# Mutating a nanobody against a Paenibacillus DUF6916 protein

The target is a DUF6916 domain-containing protein from Paenibacillus: MNSYSEAVLLQESSFQLPTSLGEPLILKVKEVKDKGSNDMIEQFSLLLEGPLNVPIQQGLYELLHEKLGSVQWLLVPIARGTEGFVYEVVFNLLKSTQ

The starting nanobody, numbered sequentially along its chain: QVQLVESGGGLVQPGRSLRLSCAASGYPISKLNMAWYRQAPGKQRELVASILTGGITYYADSVKGRFTISRDNGKNTVYLQMNSLKPEDTAVYYCNVLYSGYWGQGTQVTVSS

Predicted complex (target, then binder):
Amino acid sequence: MNSYSEAVLLQESSFQLPTSLGEPLILKVKEVKDKGSNDMIEQFSLLLEGPLNVPIQQGLYELLHEKLGSVQWLLVPIARGTEGFVYEVVFNLLKSTQ
Amino acid sequence: QVQLVESGGGLVQPGRSLRLSCAASGYPISKLNMAWYRQAPGKQRELVASILTGGITYYADSVKGRFTISRDNGKNTVYLQMNSLKPEDTAVYYCNVLYSGYWGQGTQVTVSS
Repeated sequence: MNSYSEAVLLQESSFQLPTSLGEPLILKVKEVKDKGSNDMIEQFSLLLEGPLNVPIQQGLYELLHEKLGSVQWLLVPIARGTEGFVYEVVFNLLKSTQ
Repeated sequence: QVQLVESGGGLVQPGRSLRLSCAASGYPISKLNMAWYRQAPGKQRELVASILTGGITYYADSVKGRFTISRDNGKNTVYLQMNSLKPEDTAVYYCNVLYSGYWGQGTQVTVSS
């Protein structure tokens, strides 16, 4: 995944977090948050929502997505919502110059 | 154009320390999420440490308490302080703008008696 526009296409899709003991955890893309992109850099976050019964600690995780395949991203827990825990993945991606 | 150049690798005995440097040019590292990866022979490249623009750090379990990532925005340089080195730390270490295709050339660290 290389851009904010690609990230926006992930809205409402889900990632799977494999577990050793059972069903994968499902992390739903609830928001793609633009944080100040300009001509040189795209700054944005994915906000992922996961189940309340399995809190995920800050760490590096392998996540599986139907379109992206396997990615290894740092998840940062940022909130406990009414429907799930919210995790942030922060991107600062340099743009190609033309 | 952003360029990353690693230095400070070498051959050291177990228990010793090294400090790796990643000199960046073309963009301020204060605005970037920076990372160190390593790749040992026959293994996949792995994230060792990262530092986000907000100061949040991450360390792989295998290096926690021994390695410290830091940056000097005035020198546009990221560091990896590696203490208590072990033979399993032997790898090529790469500086990276996290989640991007911007990599340095790598610097070899070999820990052997």

All structures and outcomes here are computed predictions, and none comes from an experiment.

## Tyrosine 102 to leucine

The first mutation replaces Tyr102, a CDR3 residue that rests against the target's Leu94. The design ranks better than the start and becomes the running best.

Leucine keeps that contact, while the binder's Tyr27 leaves Leu94 and hydrogen-bonds to the target's Asn38. The benefit may come partly from this rearrangement.

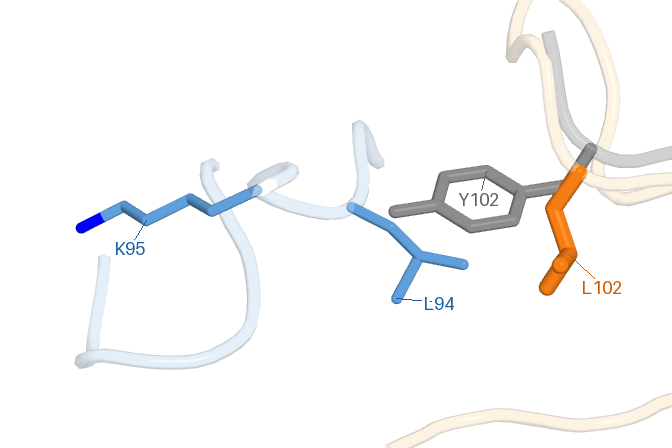
Tyrosine 102 to leucine, with the old side chain gray, the new one orange, and target residues Leu94 and Lys95 blue. These views use one predicted model apiece and draw its polar contacts as dashes; some don't hold up in repeat predictions, and the text doesn't count them.

## Leucine 32 to tyrosine

In CDR1, the binder's Leu32 also leans on the target's Leu94. With tyrosine here, the design is predicted to bind far worse.

No reliable binding arrangement emerges, possibly because the ring is too large for the space.

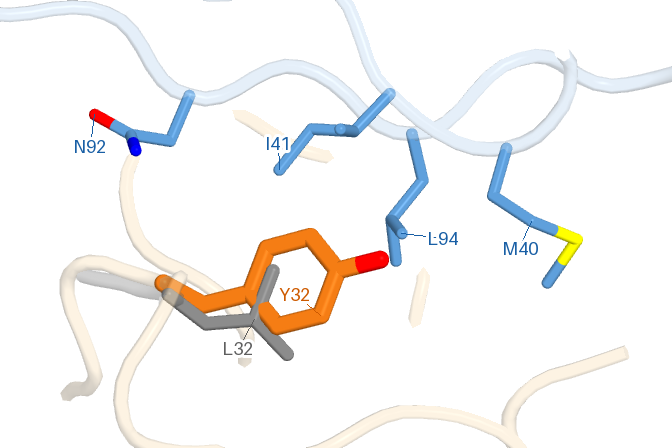
Leucine 32 to tyrosine, overlaid on the earlier pose beside target Met40, Ile41, Asn92 and Leu94.

## Tyrosine 99 to phenylalanine

Tyr99 in CDR3 lies against the target's Trp73 and Phe91 and hydrogen-bonds to the backbone of its Leu74. Phenylalanine, which lacks only the hydroxyl, ranks far worse.

The nanobody can no longer be placed with confidence, suggesting that the hydroxyl's bond helps anchor it.

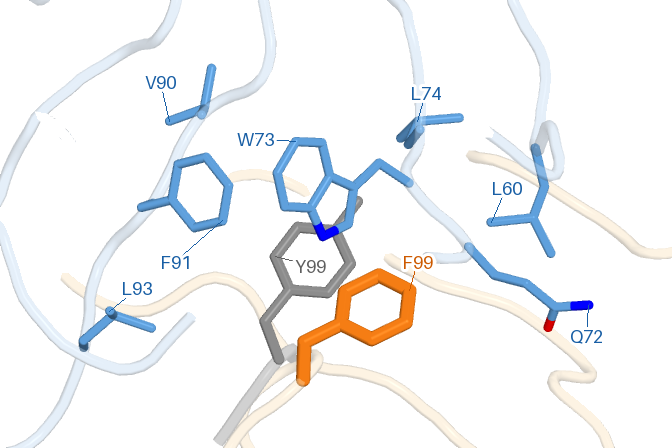
Tyrosine 99 to phenylalanine, overlaid on the earlier pose near target Trp73, Leu74 and Phe91.

## Tyrosine 99 to glutamine

Glutamine offers a polar group in place of the ring that meets the target's Trp73 and Phe91. This design ranks far below the running best.

Gln99 still touches both aromatics and makes a backbone hydrogen bond with the target's Asn92, but the bond to Leu74 is gone. Among other shifts, the binder's Asn33 loses its hold on Asn92. A flexible amide probably cannot reproduce tyrosine's shape and reach.

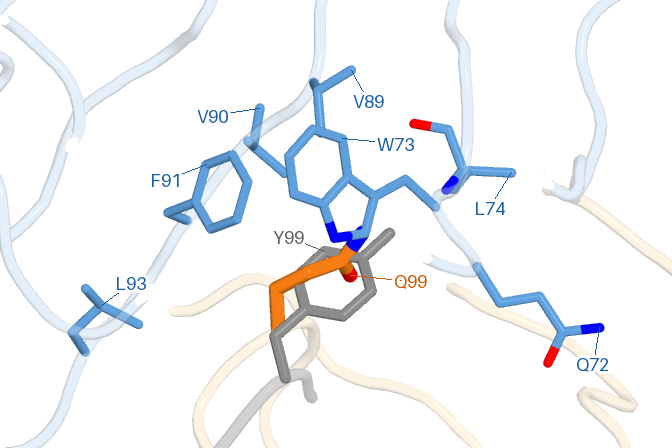
Tyrosine 99 to glutamine, with target Trp73, Leu74 and Phe91.

## Tyrosine 27 to tryptophan

Tyr27 in CDR1 sits against the target's Met40 and Ile41 and hydrogen-bonds to its Asn38. Predicted binding is worse with tryptophan.

The larger ring touches all three residues but makes no hydrogen bond, a loss that added bulk apparently does not repay.

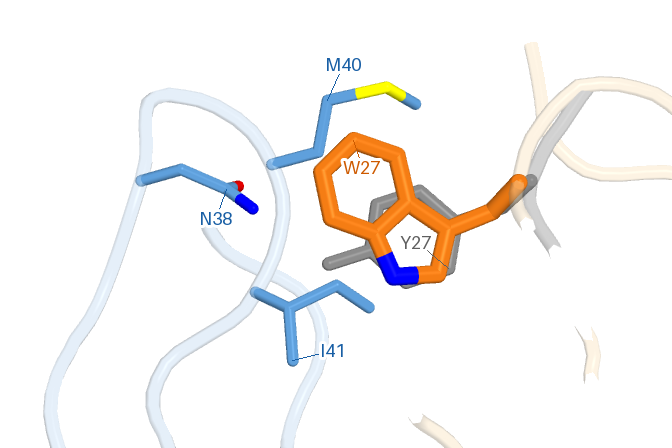
Tyrosine 27 to tryptophan, with target Asn38, Met40 and Ile41.

## Tyrosine 58 to valine

In CDR2, Tyr58 covers the target's Gly59, Leu60 and Leu74. The valine design ranks far worse.

Its position on the target is uncertain. A short, branched side chain probably cannot span the patch that the flat ring covers.

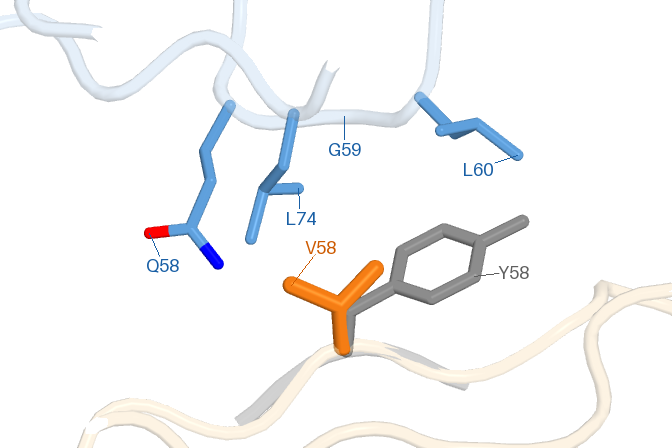
Tyrosine 58 to valine, overlaid on the earlier pose beside target Gln58, Gly59, Leu60 and Leu74.

## Tyrosine 58 to phenylalanine

This mutation removes Tyr58's hydroxyl and leaves the ring that lies over the target's Gly59, Leu60 and Leu74. The design is predicted to bind far worse.

Phe58 touches the same residues, so the contacts do not explain the drop. The hydroxyl seems to matter even without an evident target partner.

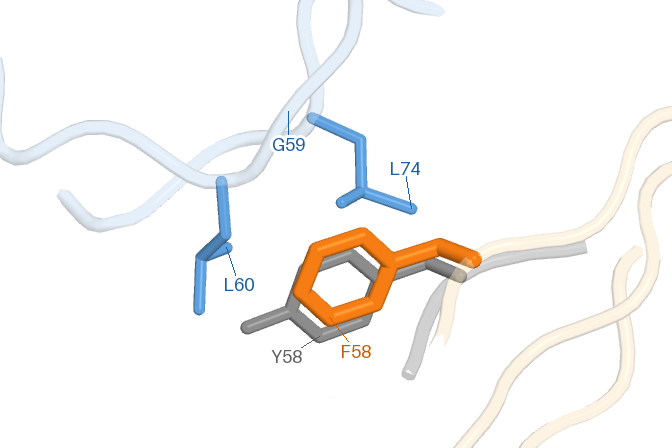
Tyrosine 58 to phenylalanine, with target Gly59, Leu60 and Leu74.

## Leucine 102 to isoleucine

The binder's Leu102, in contact with the target's Leu94, becomes an isomer that branches closer to the backbone. The result ranks far worse.

Ile102 still meets Leu94. Side-chain shape may matter here, but the contacts reveal no cause.

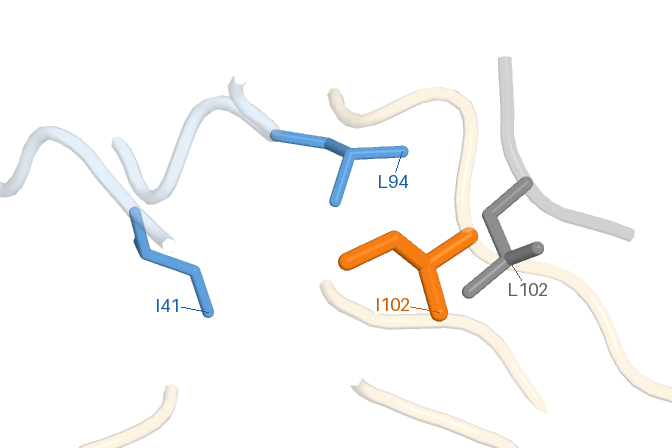
Leucine 102 to isoleucine, with target Ile41 and Leu94.

## Tyrosine 99 to valine

Valine puts a small hydrophobic group where the binder's Tyr99 engages the target's Trp73, Phe91 and Leu74 backbone. Predicted binding is far worse.

No dependable pose is found. Taken with phenylalanine and glutamine, this suggests that the site needs the ring and hydroxyl together.

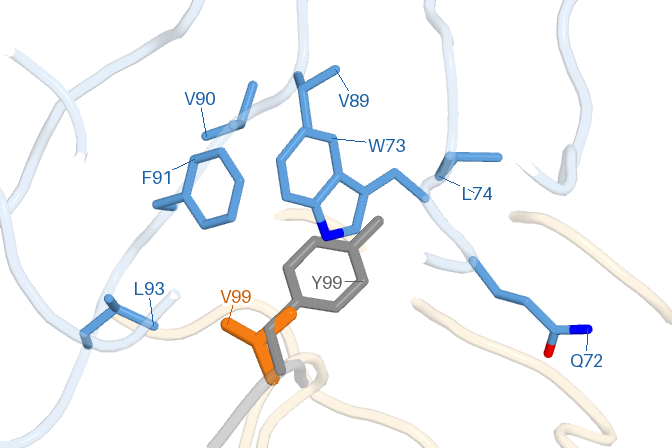
Tyrosine 99 to valine, overlaid on the earlier pose near target Trp73, Leu74 and Phe91.

## Glycine 54 to serine

Gly54 in CDR2 has no lasting contact with the target. Serine ranks better and joins Leu102 in the running best.

Ser54 also makes no consistent contact, and the binder's Asn33 loses its packing against the target's Asn92. Neither observation explains the gain, though serine, being less flexible than glycine, may steady the loop.

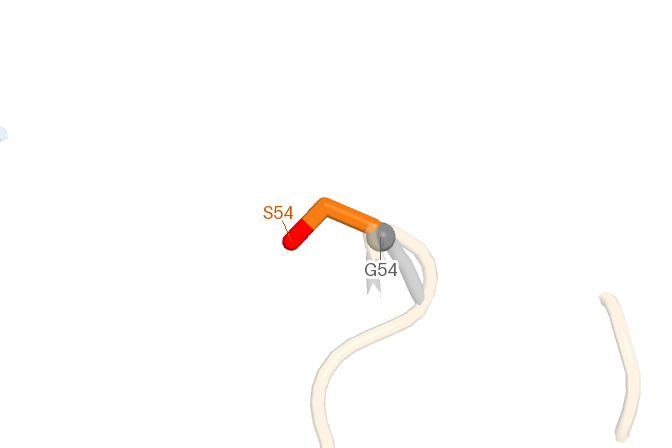
Glycine 54 to serine, with no target residue near enough to draw.

## Tyrosine 27 to tryptophan, alongside Ser54

With Ser54 in place, tryptophan again replaces the binder's Tyr27, which contacts the target's Asn38, Met40 and Ile41. The design ranks worse than the running best.

Packing again replaces the hydrogen bond to Asn38, and the binder's Asn33 settles back against the target's Asn92. The repeated result supports a role for the tyrosine's hydrogen bond.

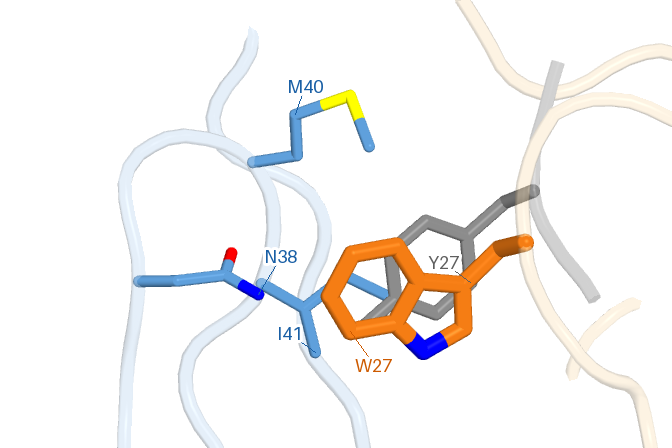
Tyrosine 27 to tryptophan, beside target Asn38, Met40 and Ile41.

## Threonine 53 to tyrosine and serine 100 to lysine

Thr53 in CDR2 only grazes the target's Asn92, as Ser100 in CDR3 does its Leu94. With both mutated, the design is predicted to bind better, and the pair is carried forward.

Tyr53 hydrogen-bonds to the target's Lys35. Lys100 lies along the target's Asn2 and Leu93, bonds to the Asn2 backbone, and pairs its own backbone with those of Asn92 and Leu94. The binder's Tyr27 also switches its hydrogen bond from the target's Asn38 to Gln43. Longer side chains plausibly reach partners that short ones miss, but this design alone cannot divide the credit.

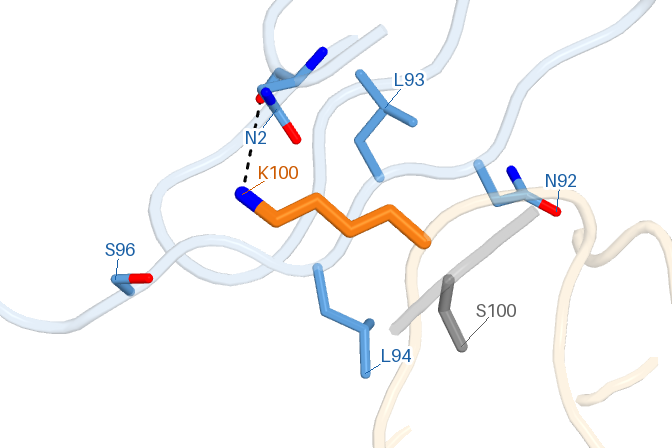
Serine 100 to lysine, with target Asn2, Asn92, Leu93 and Leu94.

## Tyrosine 99 to glutamine and glycine 101 to asparagine

The binder's Tyr99 now has a backbone bond to the target's Asn92 as well as its earlier contacts, while Gly101 just brushes the target's Leu94. Changing both yields a design that ranks far worse.

The complex has no convincing arrangement. Losing Tyr99 is a likely cause, given the earlier glutamine result, though Asn101 may contribute.

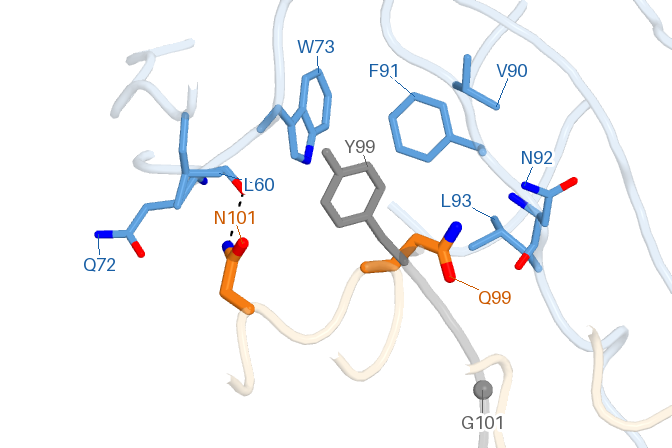
Tyrosine 99 to glutamine and glycine 101 to asparagine, with target Trp73, Phe91 and Asn92.

## Leucine 102 to threonine

In the running best, Leu102 makes only glancing contact with the target's Leu94. Threonine ranks about the same, so leucine stays.

Thr102 touches Leu94 just as lightly, and the binder's Gln1 now meets the target's Thr97. Threonine branches like isoleucine, so branching alone cannot explain that earlier drop. The position may matter less now that its contact has loosened.

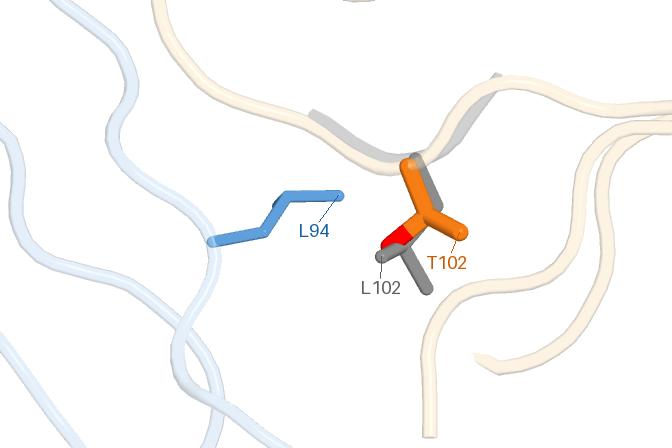
Leucine 102 to threonine, with target Leu94.

## Tyrosine 27 to serine

Serine keeps a hydroxyl but removes the ring of the binder's Tyr27, which rests on the target's Met40 and Ile41 and bonds to its Gln43. The design is predicted to bind far worse.

Ser27 hardly reaches Ile41 and loses the other partners, while the binder's Lys100 loses its bond to the target's Asn2. The ring likely supplies hydrophobic contact and also holds the hydroxyl within bonding distance.

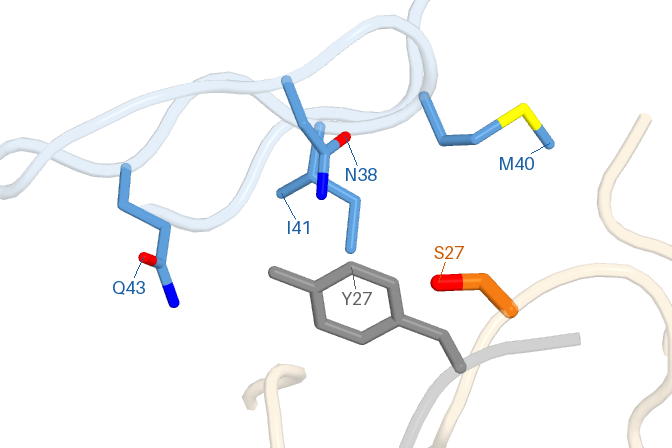
Tyrosine 27 to serine, with target Asn38, Met40, Ile41 and Gln43.

## Lysine 100 to serine

The binder's Lys100, which engages the target's Asn2 and Asn92 through Leu94, reverts to serine while Tyr53 stays. This design ranks far worse.

Ser100 only skims Asn92 and Leu94, without the backbone bonds, and the binder's Val2 comes off Leu94. The reversal isolates lysine as an important contributor, perhaps because its long side chain holds CDR3 against the target strand. Tyr53's own contribution remains unsettled.

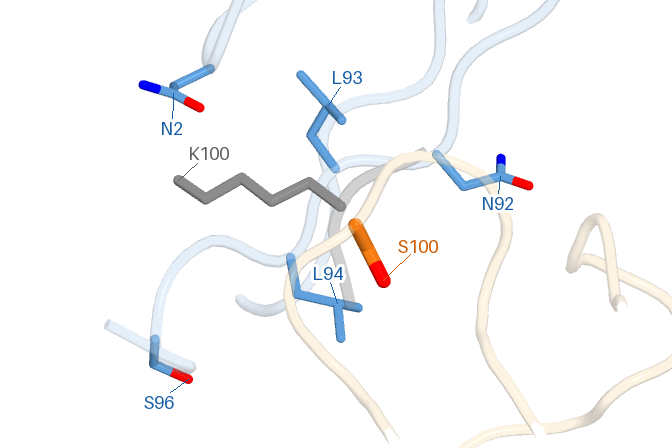
Lysine 100 to serine, with target Asn2, Asn92, Leu93 and Leu94.

## The final design

The best design combines threonine 53 to tyrosine, glycine 54 to serine, serine 100 to lysine and tyrosine 102 to leucine. It ranks far better than the start, and its interface is predicted with confidence.

Its sequence: QVQLVESGGGLVQPGRSLRLSCAASGYPISKLNMAWYRQAPGKQRELVASILYSGITYYADSVKGRFTISRDNGKNTVYLQMNSLKPEDTAVYYCNVLYKGLWGQGTQVTVSS

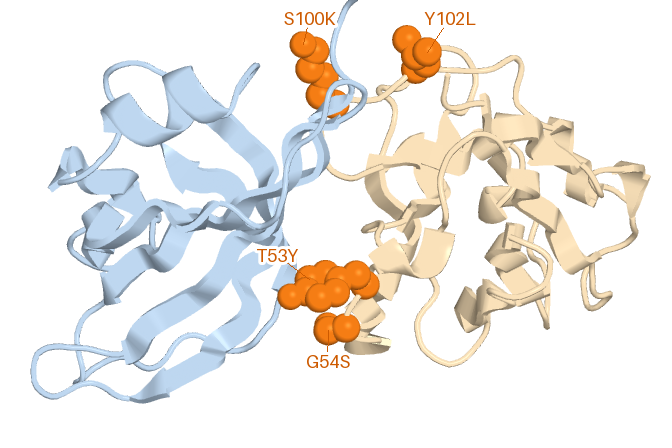
The final complex, with the target pale blue, the binder pale orange and side chains that differ from the start as orange spheres.

## What this target wants from a binder

The predictions favor a CDR3 whose backbone at positions 98 to 100 pairs with the target strand carrying Asn92 and Leu94. They prefer tyrosine at 99, with its ring on the target's Trp73 and Phe91 and a hydrogen bond to its Leu74, and a long lysine at 100 reaching the target's Asn2 and Leu93.

Tyrosine is also favored at binder position 27, over the target's Met40 and Ile41, and at 58, over its Gly59, Leu60 and Leu74. The binder's Ser54 and Leu102 help for less clear reasons, and threonine is tolerated at 102 in the final background. The binder's Asn33 and Tyr53 add hydrogen bonds to the target's Asn92 and Lys35, respectively, though their individual worth is unknown.

The predictions argue against replacing the tyrosines at 27, 58 or 99, even with the other aromatics tried, and against tyrosine at 32, serine at 100 or isoleucine at 102.